The target is a bacterial phosphohydrolase, with this sequence: MTEPKQGWFQTSTGTQFTLPNFNPRLIDIEDIAHALSQQCRFNGHTWNFYSVAEHSVRVSKEVPVEDRLWGLLHDASEAYLGDVVKPLKVLLPDYQKMEDDLMRVICGVFDLPSRMPESVKRADLVLLATERRDMTFDLDSNNVAVWDDLVGVDPLVGRISSWSYIEAKQRFLQRFEELT

The starting binder is a nanobody, numbered sequentially along its chain: QVQLVESGGGSVQAGGSLRLSCAASGRTLRTVNMAWFRQAPGKERENVAVIRGYTGRTYYAESVKGRFTISRDNAKNTVYLQMNSLKPEDTAVYYCAAEELSADYTYGPSDFDYWGQGTQVTVSS

The predicted pose of the binder on its target:
């Protein structure tokens, strides 16, 4: 017998969002944009504020037309589950499963294929390399730690000048309108 | 919670056109999937067209592809069905319906939560 262990929290639109059984009716783009715009990338260890929402908008601009909405929403589950750094996430298999389950629900709501396109995976790595260059401390040192995931990945030419959380939310929603 | 009011039905000669409207209240069109169904006398209610909430992606029954177009105006909270090249077989009561957002792509009558009262479309030879 299934024994549900339902918890909940209130979202920015006032929705009672339940987990671990995810209800597609409770998914709301306004909540996603709001939460992601206030979530720091890199667990907050950038030299200036840099949001998951800004990251998502930038990824959406680096993929083919058919993949742009997937790029914008590729981290949408983090609006409800938080942004957990990869080394910690690897240690939390139940969290990883919930993240995958929620992303599947989100894909259904927004008519996305359930599997992340290869173009989005590549764009995410390119943005990671760019963000390491522009948003983390001093890369001029000869003694900079090697980021294994970035070996052979070239950053974008342009530099990131990061957005406030207000601007990030606005640009995320504007991008969503452009792509739907 | 969601109220749906159809309009635009009527009588037309075969080969003619009609445009149905469905005004929604209680929810914005982005938060529900909207559909048109039809029911001819003695037949079961069948899906004609669907427009999905957030993406606006559309789906059509094979019998109407190329002739019917579902669309919406989010500012007016209204869904439309443009029916061109009408045939006598299109004679039916047309219903507007809404369902809560889902991860499924099934569009039978039992999948829809809210219904309008229907509008008659009659296509004469």
């Amino acid at each position: 017998m299934t024994e549900p262990k339902q918890g909940w929290f209130q979202t920015s639109t006032g929705t009672q969002f339940t987990l671990p059984n995810f209800n597609p009716r409770l998914i709301d783009i306004e909540d996603i944009a709001h939460a992601l715009s206030q979530q720091c990338r890199f667990n907050g260890h950038t030299w200036n504020f840099y949001s998951v929402a800004e990251h998502s908008v930038r990824v959406s601009k680096e993929v083919p037309v058919e993949d742009r909405l997937w790029g914008l929403l590729h981290d949408a589950s983090e609006a409800y589950l938080g942004d957990v750094v990869k080394p910690l996430k690897v240690l939390l298999p139940d969290y990883q499963k919930m993240e995958d389950d929620l992303m599947r629900v989100i894909c259904g709501v927004f008519d996305l294929p359930s599997r992340m396109p290869e173009s989005v995976k590549r764009a995410d790595l390119v943005l990671l390399a760019t963000e390491r260059r522009d948003m983390t401390f001093d890369l001029d040192s000869n003694n900079v730690a090697v980021w294994d995931d970035l070996v052979g990945v070239d950053p974008l030419v342009g530099r990131i000048s990061s957005w406030s959380y207000i601007e990030a939310k606005q640009r995320f929603l504007q991008r969503f309108e452009e792509l739907t | 919670q969601v109220q749906l009011v159809e309009s635009g039905g009527g009588s037309v000669q075969a080969g003619g056109s009609l445009r149905l409207s469905c005004a929604a209240s209680g929810r914005t069109l982005r938060t529900v999937n909207m559909a048109w169904f039809r029911q001819a006398p003695g037949k079961e209610r069948e899906n004609v067209a669907v427009i999905r909430g957030y993406t606006g992606r559309t789906y059509y029954a094979e019998s109407v592809k190329g002739r019917f177009t579902i669309s919406r105006d989010n500012a007016k909270n209204t869904v439309y069905l443009q029916m061109n090249s009408l045939k006598p077989e299109d004679t039916a009561v047309y219903y507007c319906a809404a369902e809560e957002l889902s991860a499924d792509y099934t569009y039978g009558p039992s999948d829809f939560d809210y219904w309008g009262q229907g509008t008659q479309v009659t296509v004469s030879s």

Every structure and every effect on binding described here is a computational prediction, not a measurement.

## Mutant R57G

What does R57G, in the binder's CDR2 loop, do to the predicted strength of the complex? It weakens it. Neither the starting binder nor this mutant can be placed on the target with confidence, so contacts cannot explain the loss. The starting design remains the reference, the best binder so far.

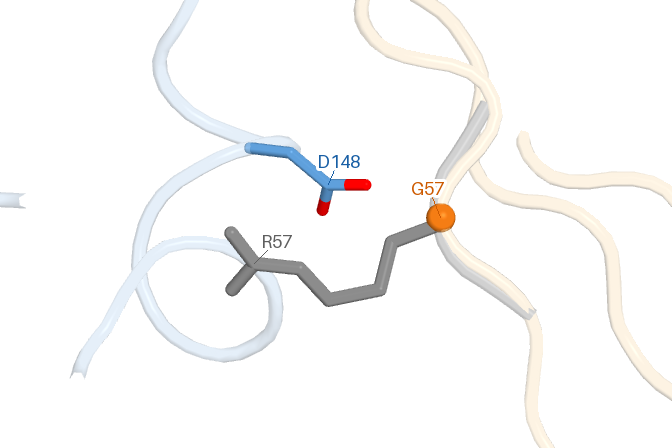
R57G near target D148, with the old binder laid onto the new pose; the old side chain is gray, the new one orange and the target blue. Throughout, dashed lines are the polar contacts of just the one model drawn; the description keeps to bonds found in a majority of the models.

## Mutant Y105G

Is it correct to say that Y105G, in CDR3, outperforms the reference? No, it is predicted to bind less well. The swap removes an aromatic ring and frees the backbone, but both poses are uncertain and the cause stays open. The binder keeps Y105.

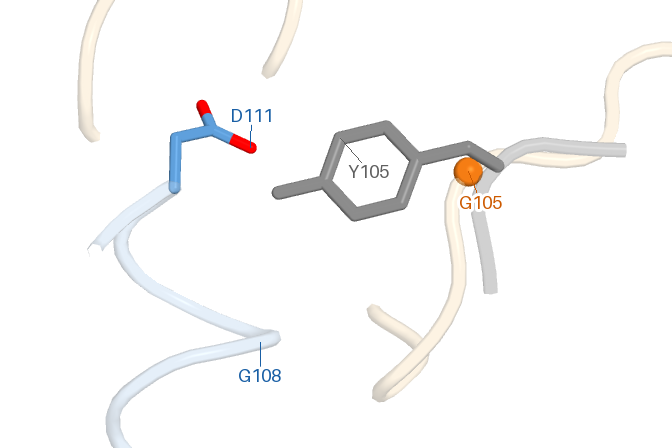
Y105G with target G108 and D111.

## Mutant T31K

Frankly, is T31K in CDR1 bad news for binding? No, it is good news: predicted binding rises sharply. The binder now has a credible pose, in which K31 forms a salt bridge with D28 in a target loop. Lysine probably helps by offering the reach and positive charge that threonine lacks. This mutant becomes the reference.

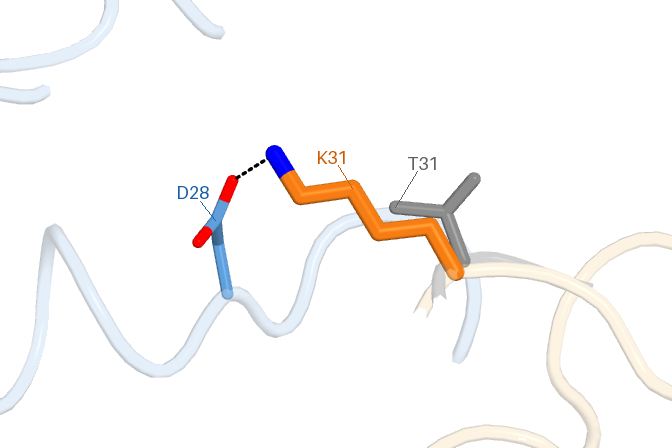
T31K with target D28.

## Mutant R57Q

Does R57Q impair binding to the target? Yes, modelled binding is impaired. In the reference, R57 of CDR2 rests against D111 in a target loop, whereas glutamine only grazes it. The looser fit is the likely cost, and R57 stays.

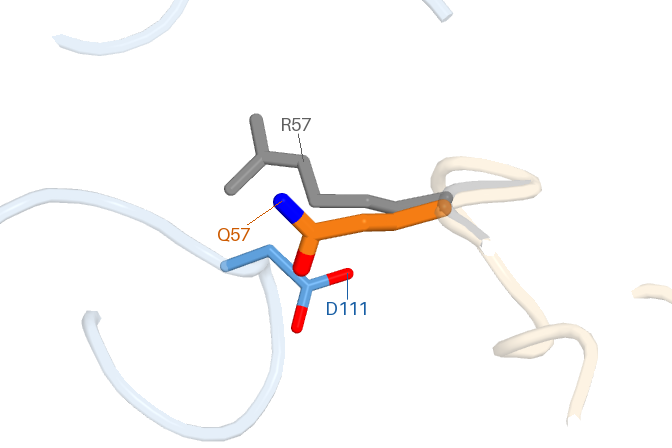
R57Q with target D111.

## Mutant R57H

What does R57H do to the computed strength of the complex? Nothing notable. Histidine lies against target D111, as arginine does. Since histidine is mostly uncharged at neutral pH, this suggests that close packing matters more here than a positive charge. With nothing gained, the reference keeps R57.

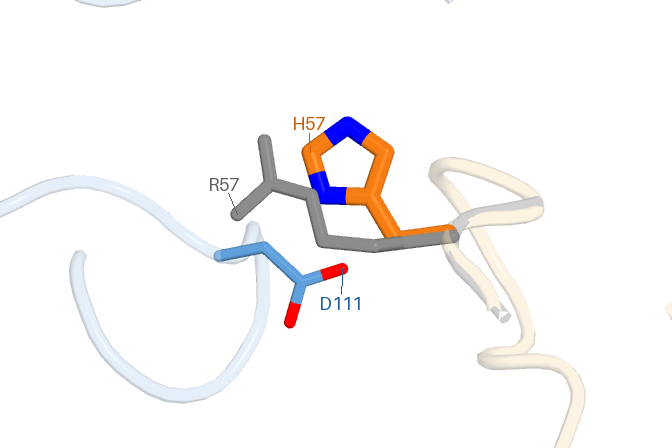
R57H with target D111.

## Mutant K31N

Is it fair to say that K31N binds better than the reference? No, its predicted binding falls far short. The CDR1 salt bridge to target D28 is lost, and the pose becomes uncertain again. Asparagine, like the original threonine, is short and neutral, which supports the idea that this position needs a long, positive side chain. K31 stays.

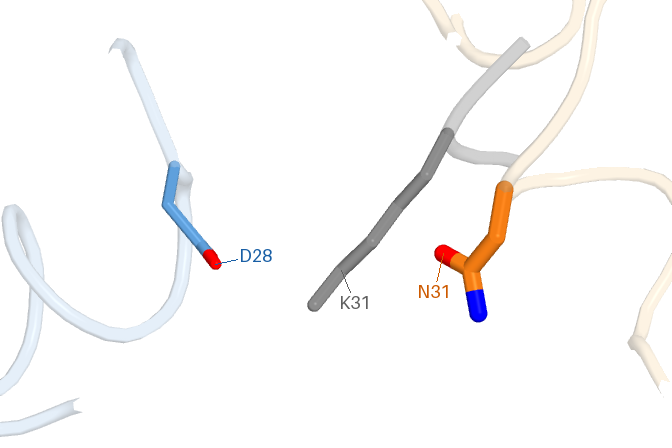
K31N with target D28.

## Mutant R52A

Is R52A, in CDR2, bad news for binding? Yes, predicted binding suffers badly. R52 lies against target D111, forms a salt bridge with it and hydrogen-bonds to the backbone of target G108. Alanine's methyl group can supply neither polar interaction, and the mutant has no reliable pose. R52 looks like an anchor and is kept.

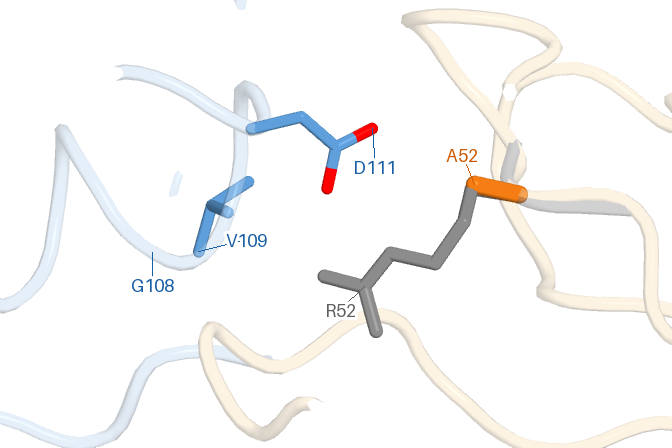
R52A laid onto the earlier design's pose, with target G108, V109 and D111.

## Mutant T55L

Does T55L impair binding? Yes, the predicted loss is large. T55 in CDR2 nestles against target F110 and D111 and hydrogen-bonds to the latter; with leucine, the binder's placement is uncertain. A greasy side chain might seem to suit a neighbouring phenylalanine, but the lost hydroxyl or the added bulk probably outweighs that. T55 stays.

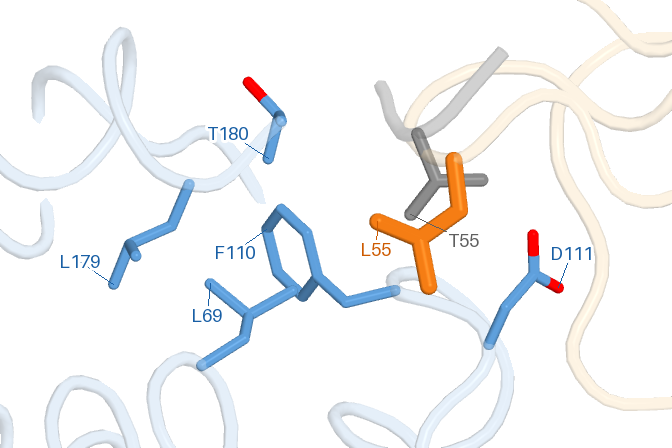
T55L with target L69, F110, D111, L179 and T180.

## Mutant L101D

What does L101D, in CDR3, do to the modelled strength of the complex? It weakens it greatly. Leucine brushes target P24, R25, I27 and V109, and aspartate keeps these faint contacts except with I27. So small a change hardly explains the drop. One possibility is that the carboxylate sheds water without gaining a salt bridge, even to target R25. The swap is dropped.

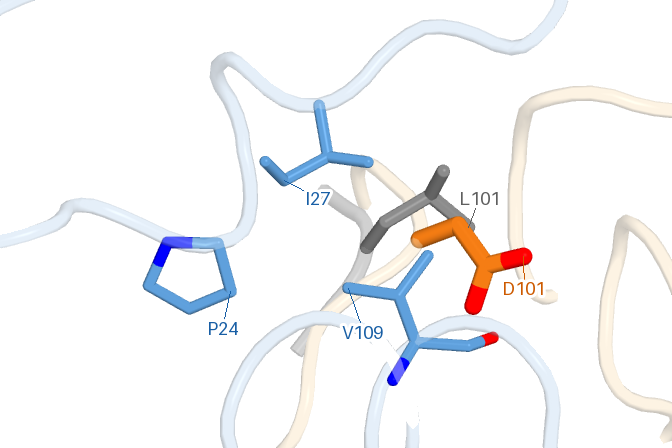
L101D with target P24, I27 and V109.

## Mutant R30A

Is it correct that R30A, in CDR1, outperforms the reference? No, it is expected to bind far worse. R30 forms a salt bridge with E177 on a target helix, while alanine makes no lasting contact. Binder Y105 newly settles against target D111, but this apparently cannot make up for the lost charge pair. R30 stays.

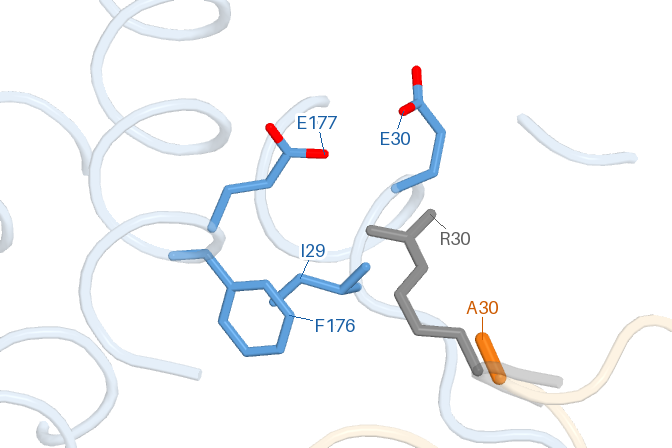
R30A with target I29, E30, F176 and E177.

## Mutant T55K

Does T55K spell trouble for binding? Yes, computed binding suffers heavily. Threonine's fit against target F110 and D111, with its hydrogen bond to D111, gives way to a pose that cannot be trusted. Being near an acid is evidently not enough to make lysine useful. Taken with the leucine mutant, this suggests a CDR2 position suited to a small hydrogen-bonding residue, and T55 is retained.

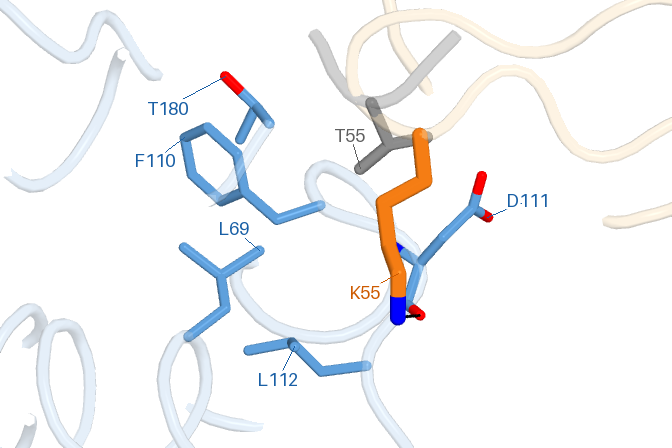
T55K with target L69, F110, D111, L112 and T180.

## Mutant R52H

Does R52H impair binding to the target? Yes, predicted binding declines. Histidine lies against target F110 and D111 and hydrogen-bonds to the backbone of V109 instead of G108, but the salt bridge is gone. Elsewhere, binder L101 presses closer to target V109, while binder T55 loses its packing and its hydrogen bond. The substitute contacts may explain why histidine costs less than alanine. R52 stays.

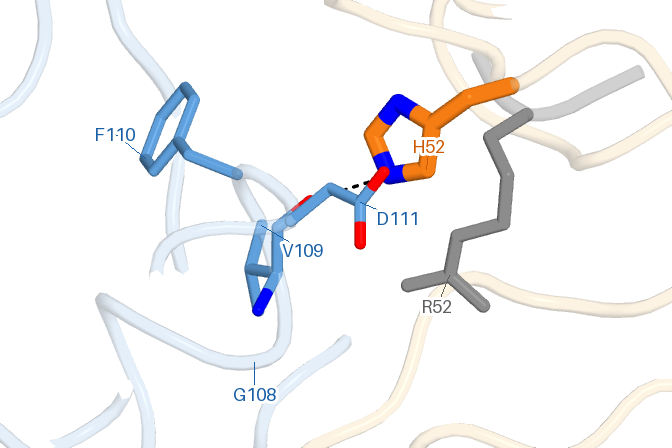
R52H with target G108, V109, F110 and D111.

## Mutant Y54K

What does Y54K, in CDR2, do to the predicted complex? It makes it much weaker. Y54 sits against a hydrophobic patch of target I29, V109, F110 and F176, and hydrogen-bonds to the I29 backbone. The lysine mutant has no dependable pose, probably because a flexible, charged chain is a poor substitute for a ring on this surface. Y54 is kept.

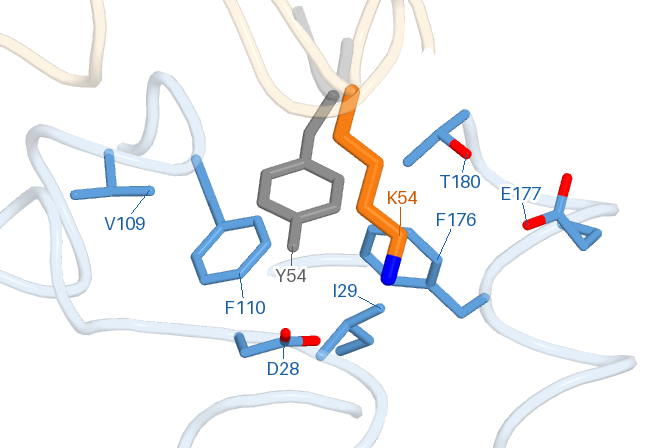
Y54K laid onto the earlier design's pose, with target D28, I29, V109, F110, F176, E177 and T180.

## Mutant L101Q

Is it correct to say that L101Q outperforms the reference? Yes, it is predicted to bind better. Where leucine only skims the surface, glutamine hydrogen-bonds to the backbone of target P24 and I27 and leans on R25. Its neutral amide seems well matched to the backbone groups within reach of CDR3. This mutant, carrying T31K and L101Q, becomes the reference.

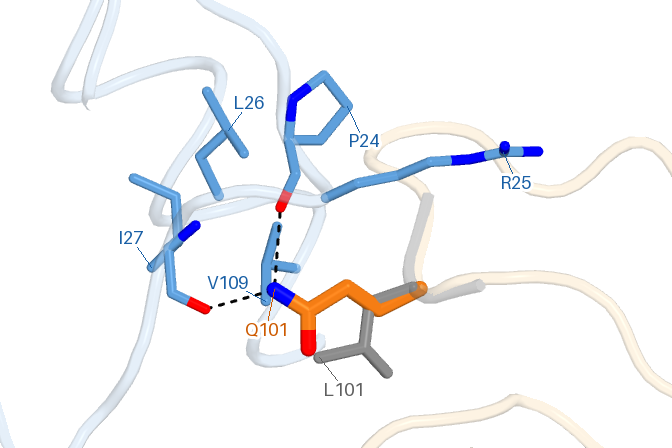
L101Q with target P24, R25, L26, I27 and V109.

## Mutant Q101E

Plainly put, is Q101E bad news for binding? Yes, modelled binding drops steeply. Glutamate rests against target V109 but loses the backbone hydrogen bonds to P24 and I27 and the packing against R25. Binder R57 also loses its fit against target D111. Glutamate has nearly glutamine's shape, yet it is negative and cannot donate hydrogen bonds, so chemistry is a likelier cause than size. Q101 stays.

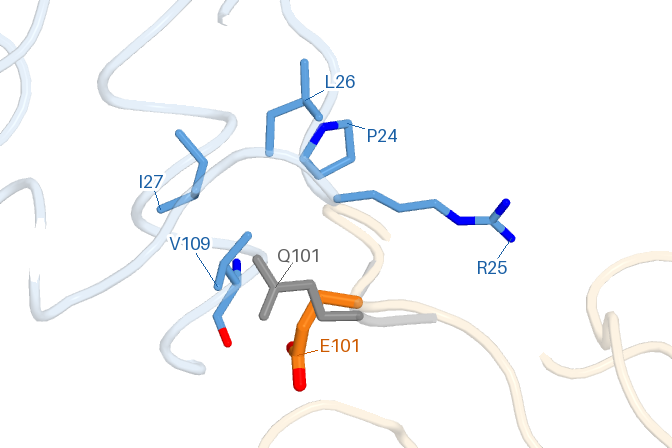
Q101E with target P24, R25, L26, I27 and V109.

## Mutant E99Q

Does E99Q, in CDR3, impair binding? No, it improves predicted binding. Neither residue makes a lasting contact with the target, so contacts do not explain the gain. Removing a negative charge might ease the approach to an acidic site, or alter the loop's shape. The swap is carried forward.

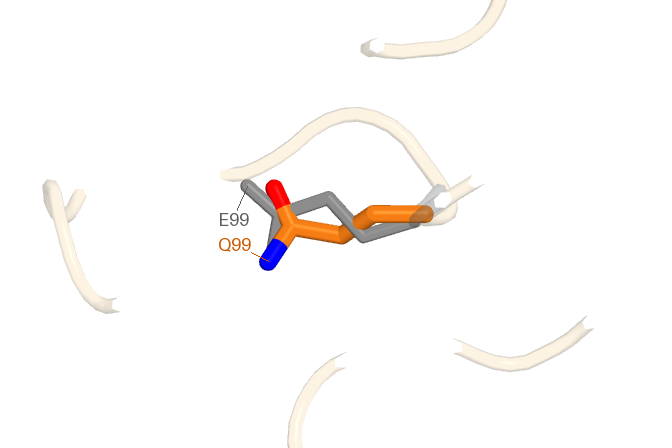
E99Q, with no target residue close enough to be drawn.

## What the predictions favor

The best design combines T31K, E99Q and L101Q. It has a confidently modelled interface and is predicted to bind far better than the starting nanobody.

Its sequence is: QVQLVESGGGSVQAGGSLRLSCAASGRTLRKVNMAWFRQAPGKERENVAVIRGYTGRTYYAESVKGRFTISRDNAKNTVYLQMNSLKPEDTAVYYCAAQEQSADYTYGPSDFDYWGQGTQVTVSS

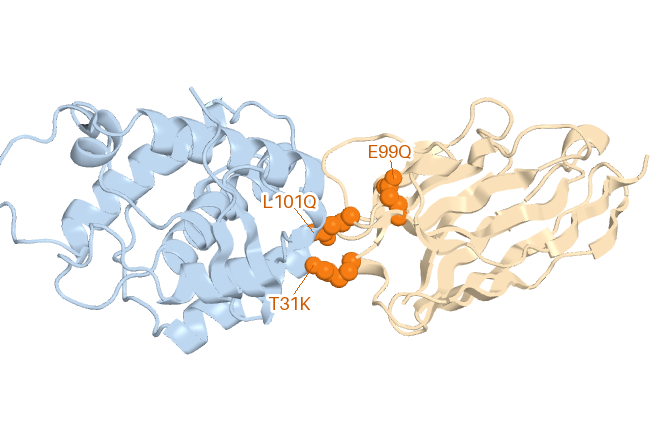
The whole final complex, with the target pale blue, the binder pale orange and the side chains that differ from the start as orange spheres.

The predictions favor long, positive side chains facing the target's acids: binder R30 with target E177, binder K31 with target D28, and binder R52 with target D111. Short, neutral replacements are very costly at each.

In CDR2, they also favor aromatic Y54 on the target's hydrophobic patch and small, hydroxyl-bearing T55 beside target F110 and D111. Lysine at either position is best avoided, as is leucine at 55. Binder position 57 appears to need close packing against target D111, which arginine or histidine supplies.

In CDR3, they favor a neutral amide at 101 that can hydrogen-bond to the target backbone, and glutamine over glutamate at 99. Tyrosine is preferred to glycine at 105, and in the best design it hydrogen-bonds to target D111 and the backbone of G108. The clearest thing to avoid in this loop is an acid at 101, where both aspartate and glutamate sharply reduce predicted binding.